Designing a minibinder against Eutreptiella gymnastica profilin

The binder in this tutorial covers a surface of Eutreptiella gymnastica profilin formed by helices from the two ends of the target chain, with a few loop residues alongside. The surface mixes aromatic and aliphatic side chains with polar ones.

Target sequence: MSWQDYVDTNLVGSGHCHYAAIIGVDGGGVWAKSEGWAIEADCPAIVEAMTKSPDDLFAAGLKLGTKKFFTIQAENNSFYGKCGTDGLAMACSKQAIVIGYHGEGPTGPNCKIVVEQIRDYLLGVGY

Starting sequence of the 63-residue minibinder: NRKIFSEEEARAMIDIIKPMMRFLHRRKEASGGGDGSEEAEAIDRLLFALLNALIYLQVYLNQ

Backbone model:
């Protein structure tokens, strides 16, 4: 099974993530992502925030492209933040960061749940 | 919000799915670490299906 299957089936296919990605913690290389989601330029900053500067992430939030996501919750190697009605969930495993993005609608808690479940599964199988 | 399954029913299904996933993972490890074998591929397909069901139920409980 491919990394793209996690993105397409278990993240976006859950119905709670509009876009998703899985990136490597070592340098932010994209293992898989939703087609049309231009996240690559942000991946190094995502890795830095999640692995090296979590206190700054908790205090200041995260900029993704031109959008700033203000921190709602940051704990247990996870982040959830909002920019207006949009939400960004990230969860760090041993080797990867699982990322989910949702647009307008009451999907925020569910997007976070889905992202964290995939992260927990990856941890359990050694990633 | 009309729920079809009770909270107890959803938790019971999760409690069945998680041991199934642990069994499959252990069996995949015993077969040589999950390379491209026919057995490893079949186990992976089952694990992905169970993971999707687990996610659905976890979301269901949060509603």
């Amino acid at each position: 099974m491919s990394w793209q299957d996690y993105v397409d089936t278990n993240l976006v296919g859950s119905g709670h993530c509009h876009y998703a990605a899985i990136i490597g913690v070592d340098g932010g290389g994209v293992w898989a992502k939703s087609e049309g989601w231009a996240i690559e330029a942000d991946c190094p900053a995502i890795v830095e925030a999640m692995t090296k500067s979590p206190d700054d992430l908790f205090a200041a939030g995260l900029k993704l492209g031109t959008k700033k996501f203000f921190t709602i919750q940051a704990e247990n190697n996870s982040f959830y933040g909002k920019c207006g009605t949009d939400g960004l969930a990230m969860a760090c495993s041993k080797q990867a960061i699982v990322i989910g993005y949702h647009g307008e609608g009451p999907t925020g808690p569910n997007c976070k749940i889905v992202v964290e479940q995939i992260r927990d599964y990856l941890l359990g199988v050694g990633y | 919000n009309r729920k079809i399954f009770s909270e107890e029913e959803a938790r019971a299904m999760i409690d069945i799915i998680k041991p199934m996933m642990r069994f499959l993972h252990r069996r995949k490890e015993a077969s040589g670490g999950g390379d491209g074998s026919e057995e490893a591929e079949a186990i992976d397909r089952l694990l992905f299906a169970l993971l999707n069901a687990l996610i659905y139920l976890q979301v269901y409980l949060n509603q």

The binder's second helix supplies most of the starting contacts. Its D44 and F48 lie by the beginning of the target chain, L51 bridges the two target helices, and I55, Q58, V59 and N62 follow the target's C-terminal helix. From the binder's first helix, M21 and H25 reach target Y121 and V125, respectively.

All structures and binding outcomes here are computed predictions, and none has been checked by experiment. Each round makes one or more substitutions in the working design, the best one so far, and is judged against it.

Round 1. Problem: D35 sits in a binder loop and has no lasting contact with the target. What does D35E do? Solution: Computed binding stays about the same, and the starting design remains the working design. E35 also makes no lasting contact, so a slightly longer side chain of the same charge probably has little to act on.

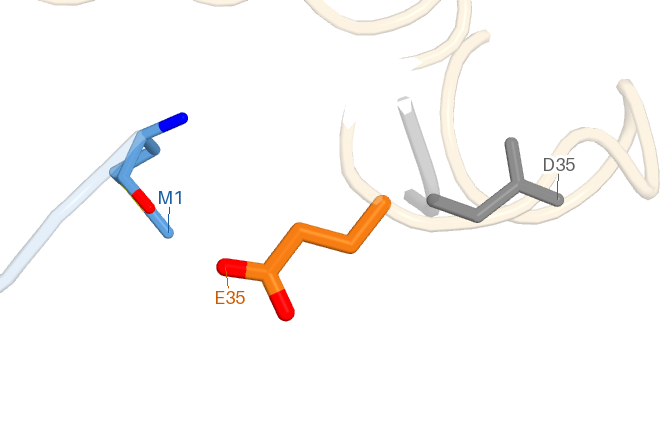
D35E near target M1, with the old binder laid onto the new pose, the old side chain in gray, the new one in orange and the target in blue. The close-ups each come from a single predicted structure, whose polar contacts are dashed; the text follows the consensus of the predictions, so the two can differ.

Round 2. Problem: N52, on the binder's second helix, only grazes target T9 and N10. How does N52S fare? Solution: Computed binding goes up, and S52 enters the working design. The serine forms a hydrogen bond to target N10. Its small hydroxyl group may fit against that amide more easily than the larger asparagine can.

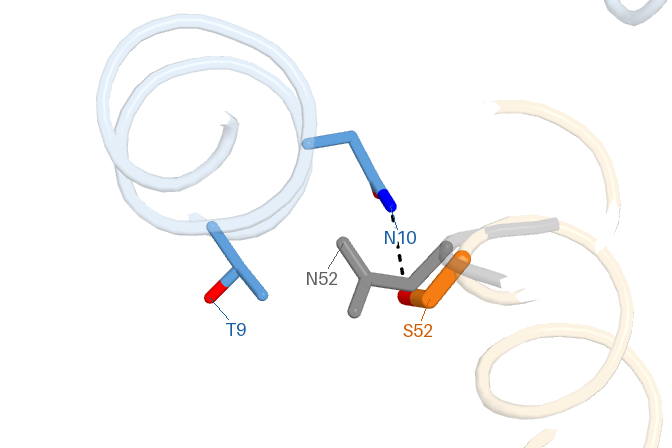
N52S beside target T9 and N10.

Round 3. Problem: Farther along the second helix, Q58 rests against target Q117. What follows from Q58K? Solution: The calculation shows no real preference, so Q58 stays. Lysine lies against target Q117 too, which suggests that one long, flexible side chain with a polar tip can stand in for the other.

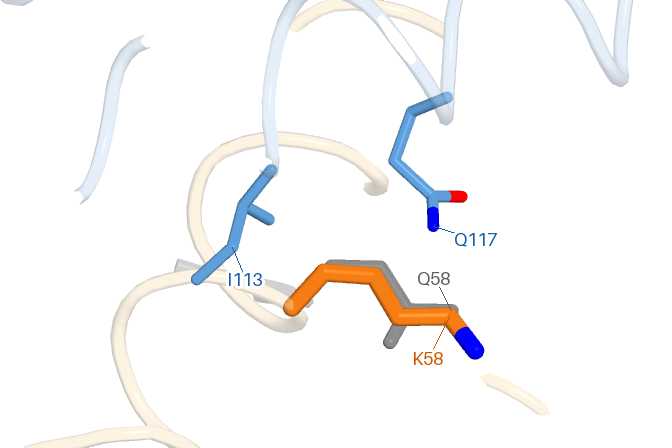
Q58K with target I113 and Q117.

Round 4. Problem: L54, also on the second helix, brushes target Q117. Does L54N change the prediction? Solution: Computed binding is essentially level, and L54 is retained. Asparagine does form a hydrogen bond to target Q117, but the gain may be offset by the cost of drawing both amides away from water.

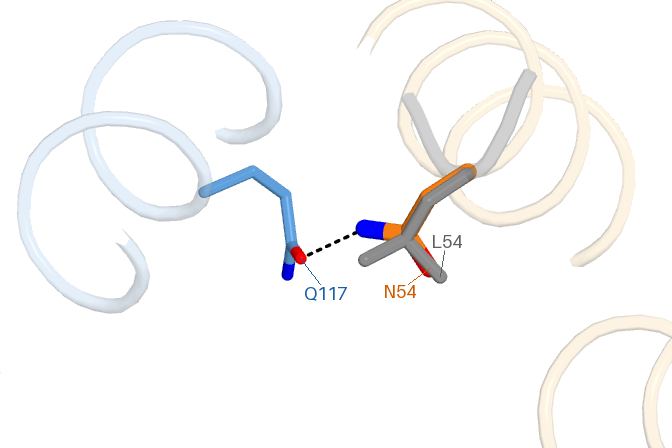
L54N next to target Q117.

Round 5. Problem: L47 on the second helix makes only glancing contact with target Y121. What happens with L47F? Solution: Computed binding goes down sharply, and the substitution is dropped. The variant has no reliable predicted pose, so its contacts cannot be read. One possibility is that a rigid phenyl ring needs more room than this site offers.

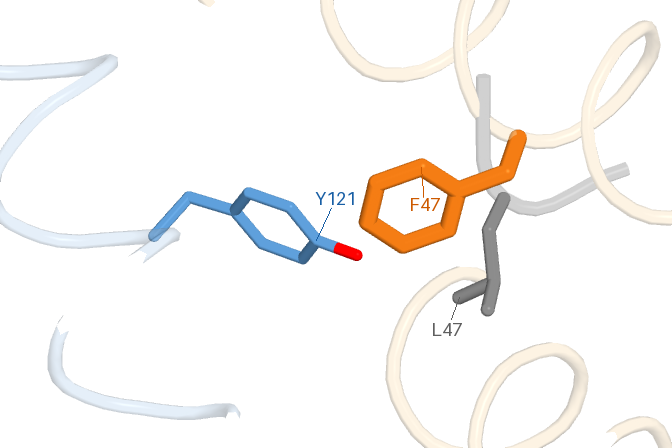
L47F beside target Y121.

Round 6. Problem: D44, early in the second helix, lightly touches target M1. How does the calculation treat D44W? Solution: It strongly disfavors the substitution, and D44 remains. The binder can no longer be placed with confidence. A large, mostly nonpolar indole may be a poor replacement for a small charged group near the target's N-terminus.

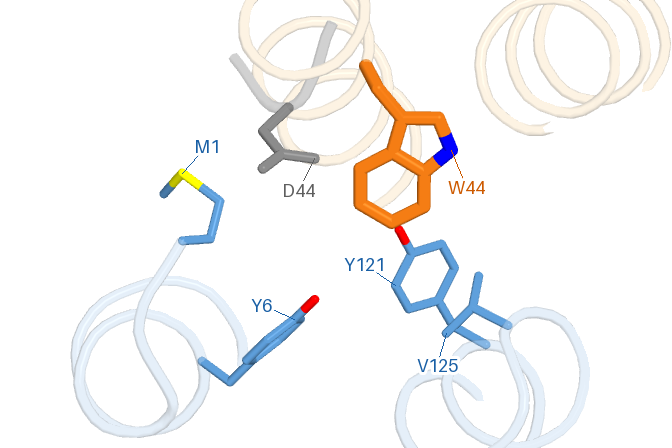
D44W laid onto the earlier design's pose, with target M1, Y6, Y121 and V125.

Round 7. Problem: From the binder's first helix, M21 packs against target Y121. What is the effect of M21K? Solution: There is a large drop in computed binding, so the working design keeps M21. No dependable bound arrangement emerges. Methionine offers an aromatic ring a pliable nonpolar surface, whereas lysine probably brings a charge that is costly to bury there.

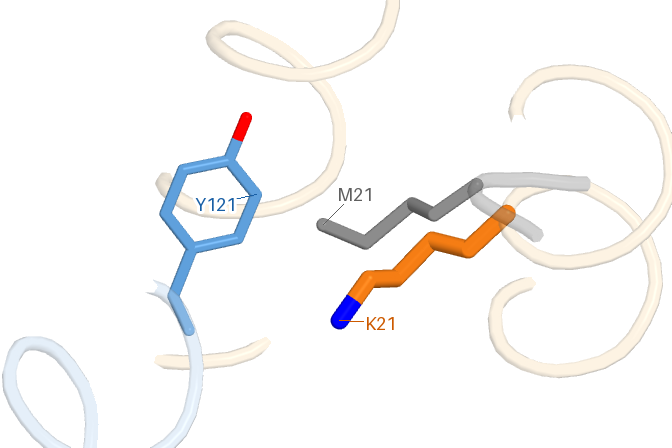
M21K next to target Y121.

Round 8. Problem: Q58 still lies against target Q117. Where does Q58D take the design? Solution: Computed binding goes far down, and the substitution is discarded. With the pose uncertain, the reason has to be inferred. Glutamine and lysine both serve here, so aspartate may be too short, unsuitably charged, or less supportive of the helix.

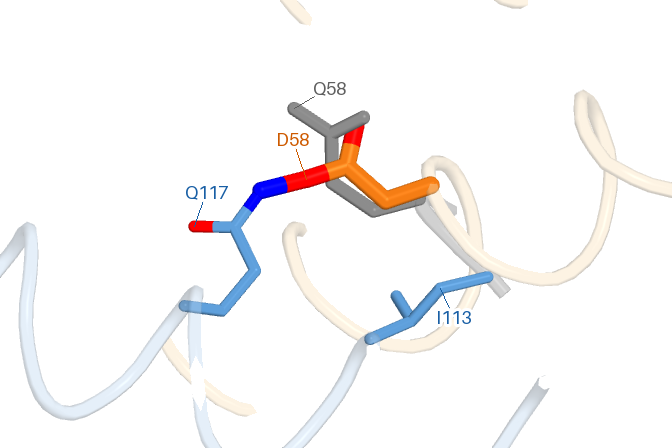
Q58D with target I113 and Q117.

Round 9. Problem: F48 on the second helix contacts target M1, D5, T9 and N10. What comes of adding a hydroxyl through F48Y? Solution: The calculation disfavors it, and F48 stays. Tyrosine still touches target M1, T9 and N10 and adds a hydrogen bond to T9, but it loses target D5. The new bond apparently does not make up for the altered packing.

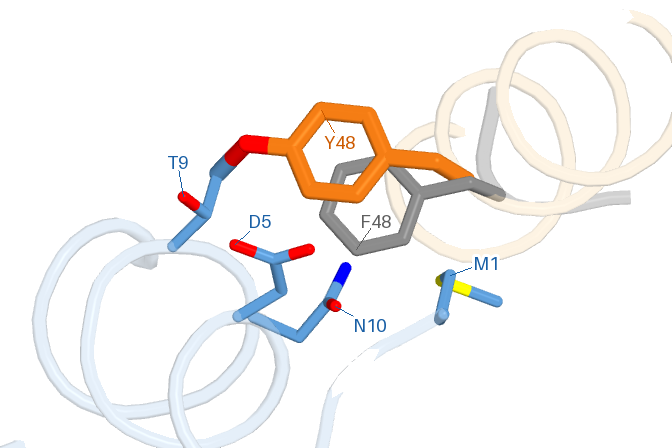
F48Y among target M1, D5, T9 and N10.

Round 10. Problem: Along the second helix, F48 meets target M1, D5, T9 and N10, while I55 meets target N10, V114 and I118. Q58 touches target Q117, and V59 touches target H16 and N110. How does F48Y/I55F/Q58L/V59I fare? Solution: The set is strongly disfavored by the calculation, and none of it is kept. No trustworthy pose remains. F48Y is already unfavorable alone, and extra bulk at positions 55 and 59 could crowd the interface, but the loss cannot be assigned to any one substitution.

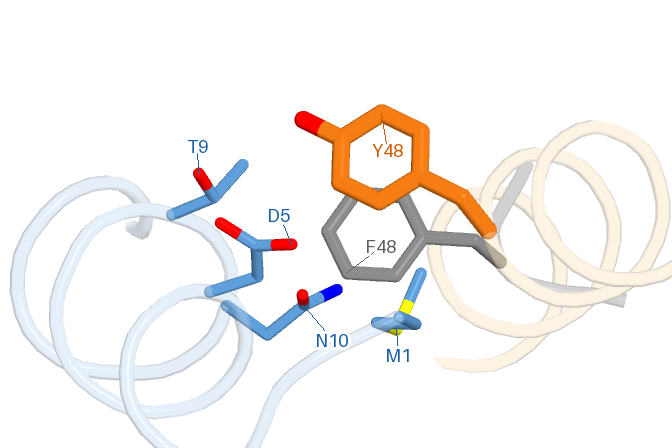
The F48Y substitution from this set, with target M1, D5, T9 and N10.

Round 11. Problem: The ring of F48 covers target M1, D5, T9 and N10. What does an acidic side chain, F48E, do in its place? Solution: Computed binding goes down, leaving the working design as it is. Glutamate contacts target M1 and T9 and hydrogen-bonds to the latter, but gives up target D5 and N10. Repulsion from D5 may contribute, and as with tyrosine, a bond to T9 seems a poor trade for packing.

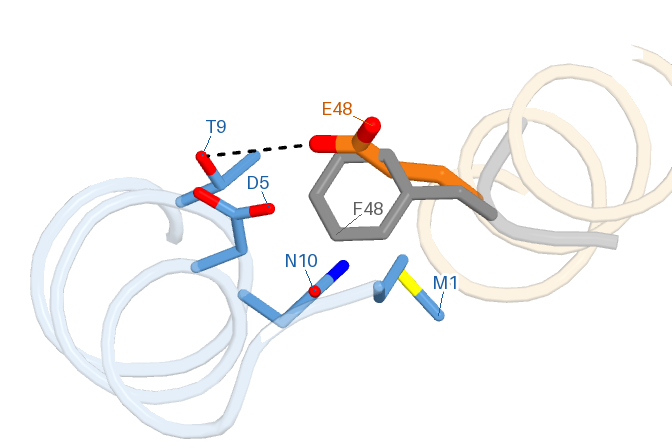
F48E among target M1, D5, T9 and N10.

Round 12. Problem: H25 on the first helix leans on target V125. What is the result of H25Y? Solution: Computed binding falls steeply, and H25 is retained. The prediction cannot place this variant with any certainty. The longer tyrosine side chain may not fit by the end of the target's C-terminal helix.

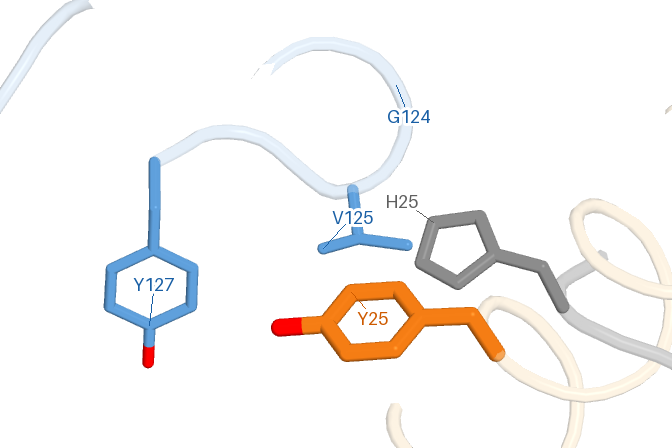
H25Y near target G124, V125 and Y127.

Round 13. Problem: L54 has just a light contact with target Q117. How does L54Q compare? Solution: It is disfavored by the calculation, so L54 stays. Glutamine hydrogen-bonds to target Q117, as asparagine does in round 4 without any loss in computed binding. The contacts do not explain the difference, though neither variant turns this bond into an advantage.

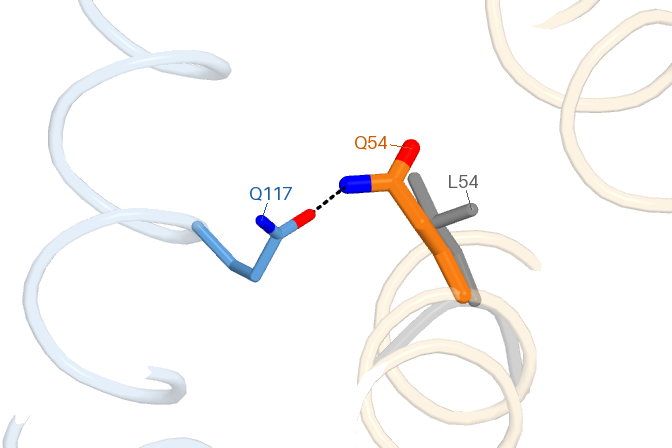
L54Q next to target Q117.

Round 14. Problem: L51, in the middle of the second helix, nestles among target Y6, N10, I118 and Y121. What happens with L51H? Solution: Computed binding goes down by a wide margin, and L51 remains. No credible pose is found. Leucine fills a largely hydrophobic site between the target helices, where a polar imidazole would probably lose water without finding enough hydrogen-bond partners.

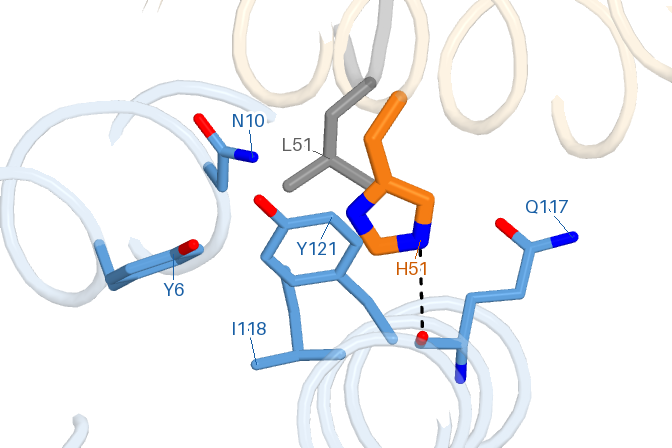
L51H with target Y6, N10, Q117, I118 and Y121.

Round 15. Problem: D44 makes only faint contact with target M1. What does the branched, nonpolar side chain of D44I bring? Solution: The calculation heavily disfavors it, and it is set aside. The binder's placement is again unresolved. Isoleucine and tryptophan differ greatly in size, so their shared outcome suggests that polarity matters at this position.

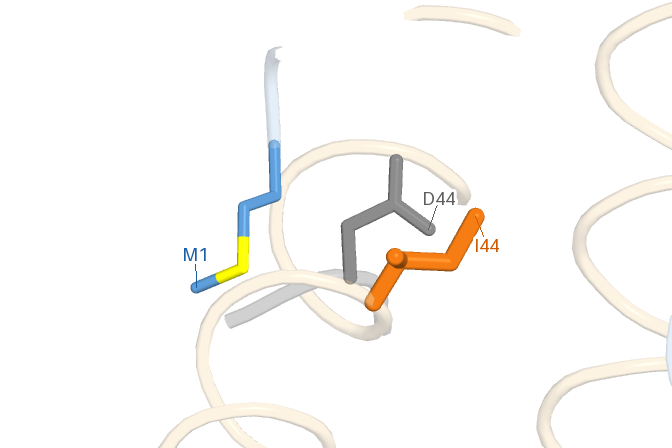
D44I beside target M1.

Round 16. Problem: F48 packs against target M1, D5, T9 and N10. How does the design respond to F48I? Solution: Computed binding goes up greatly, and I48 joins S52 in the working design. Isoleucine packs against target D5 and T9, and a hydrogen bond involving the backbone links it to target N10. A compact nonpolar side chain may let the helices settle closer together, while keeping the D5 contact that tyrosine and glutamate both lose.

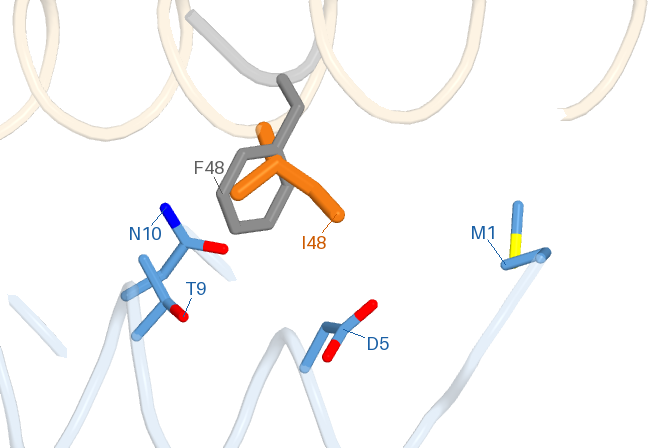
F48I among target M1, D5, T9 and N10.

Round 17. Problem: The binder's loop residue D35 now grazes target M1. On the second helix, L47 brushes target Y121, L54 brushes target Q117, and Q58 rests on that same glutamine. What does D35R/L47M/L54F/Q58D do? Solution: Computed binding drops a long way, and the whole set is discarded. There is no reliable pose to inspect. Q58D is a plausible cause, given its effect alone in round 8, but the other substitutions may contribute.

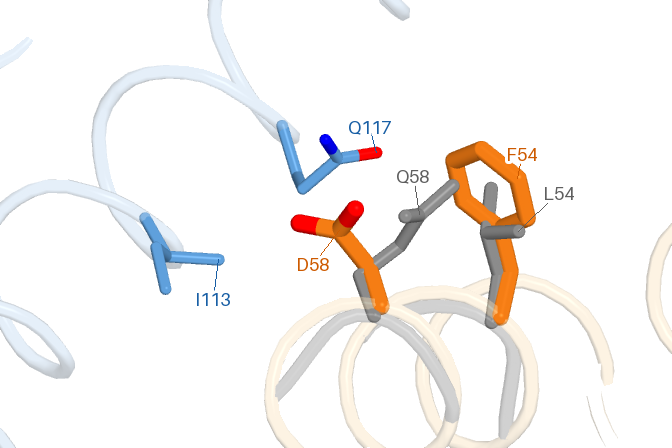
Q58D and L54F laid onto the earlier design's pose, with target I113 and Q117.

Round 18. Problem: H25 contacts target V125, D35 grazes target M1, D44 now hydrogen-bonds to the backbone of target M1, and Q58 lies against target Q117. What comes of H25N/D35E/D44H/Q58K? Solution: The calculation favors the set, and all four substitutions enter the working design. N25 hydrogen-bonds to target Y121, while H44 hydrogen-bonds to target D5 and packs against target Y6. K58 keeps the contact with target Q117, and E35 has no steady partner. Elsewhere, I48 gains packing on target N10, as does I55 on target Q117. D35E and Q58K make little difference alone in earlier designs, so the gain probably comes from H25N, D44H or both, although neither is tested separately.

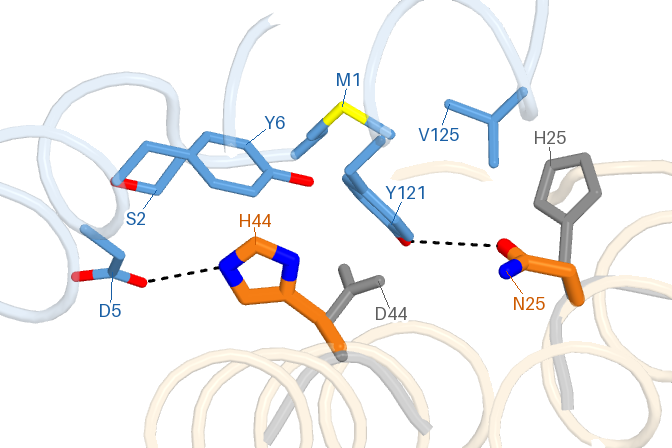
D44H and H25N with target M1, S2, D5, Y6, Y121 and V125.

Round 19. Problem: L47 still only skims target Y121. What is the effect of L47M on its own? Solution: Computed binding holds about steady, and L47 stays. The flexible methionine packs against target Y121, but binder N25 loses its hydrogen bond to that tyrosine. The two changes may roughly cancel.

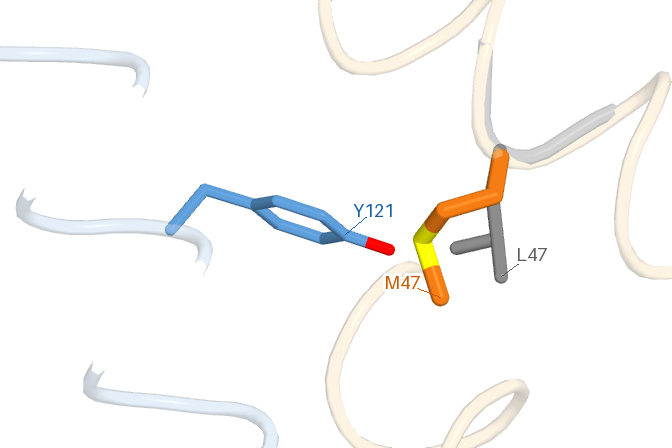
L47M beside target Y121.

The best design overall is the working design from round 18, which carries H25N/D35E/D44H/F48I/N52S/Q58K. Its computed binding is far above that of the starting design, and its interface is predicted with confidence.

Final sequence: NRKIFSEEEARAMIDIIKPMMRFLNRRKEASGGGEGSEEAEAIHRLLIALLSALIYLKVYLNQ

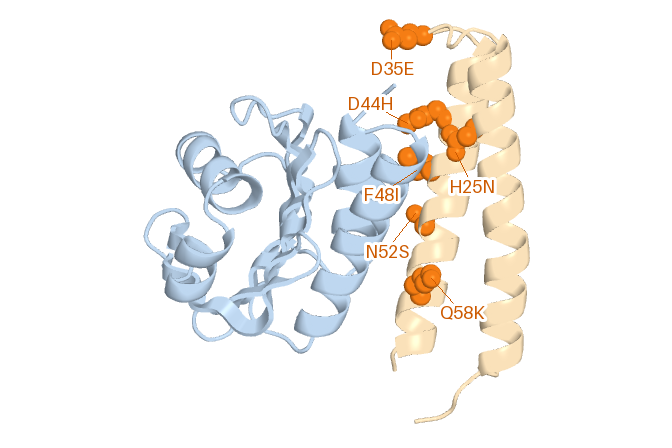
The whole final complex, with the target in pale blue, the binder in pale orange and the side chains that differ from the start as orange spheres.

Against this target, the predictions favor a nonpolar core of modestly sized side chains. Binder L51 sits among target Y6, N10, I118 and Y121, and binder M21 also covers Y121. At position 48, compact isoleucine against target D5, Y6, T9 and N10 is preferred to phenylalanine, tyrosine or glutamate. Binder I55, V59 and N62 extend the contact along the target's C-terminal helix, though none is varied alone.

Around that core, the predictions favor well-placed polar groups. Serine at position 52 bonds to target N10. Histidine at 44 and asparagine at 25, favored as part of a set, bond to target D5 and Y121, respectively. Position 58 suits a long polar side chain, glutamine or lysine, against target Q117.

The predictions argue against histidine at 51, lysine at 21, aspartate at 58, large aromatic rings at 25 and 47, and hydrophobic side chains at 44. They also give no reward for the added hydrogen bonds from position 48 to target T9 or from position 54 to target Q117, which suggests that a new polar contact helps only when its side chain also suits the surrounding packing.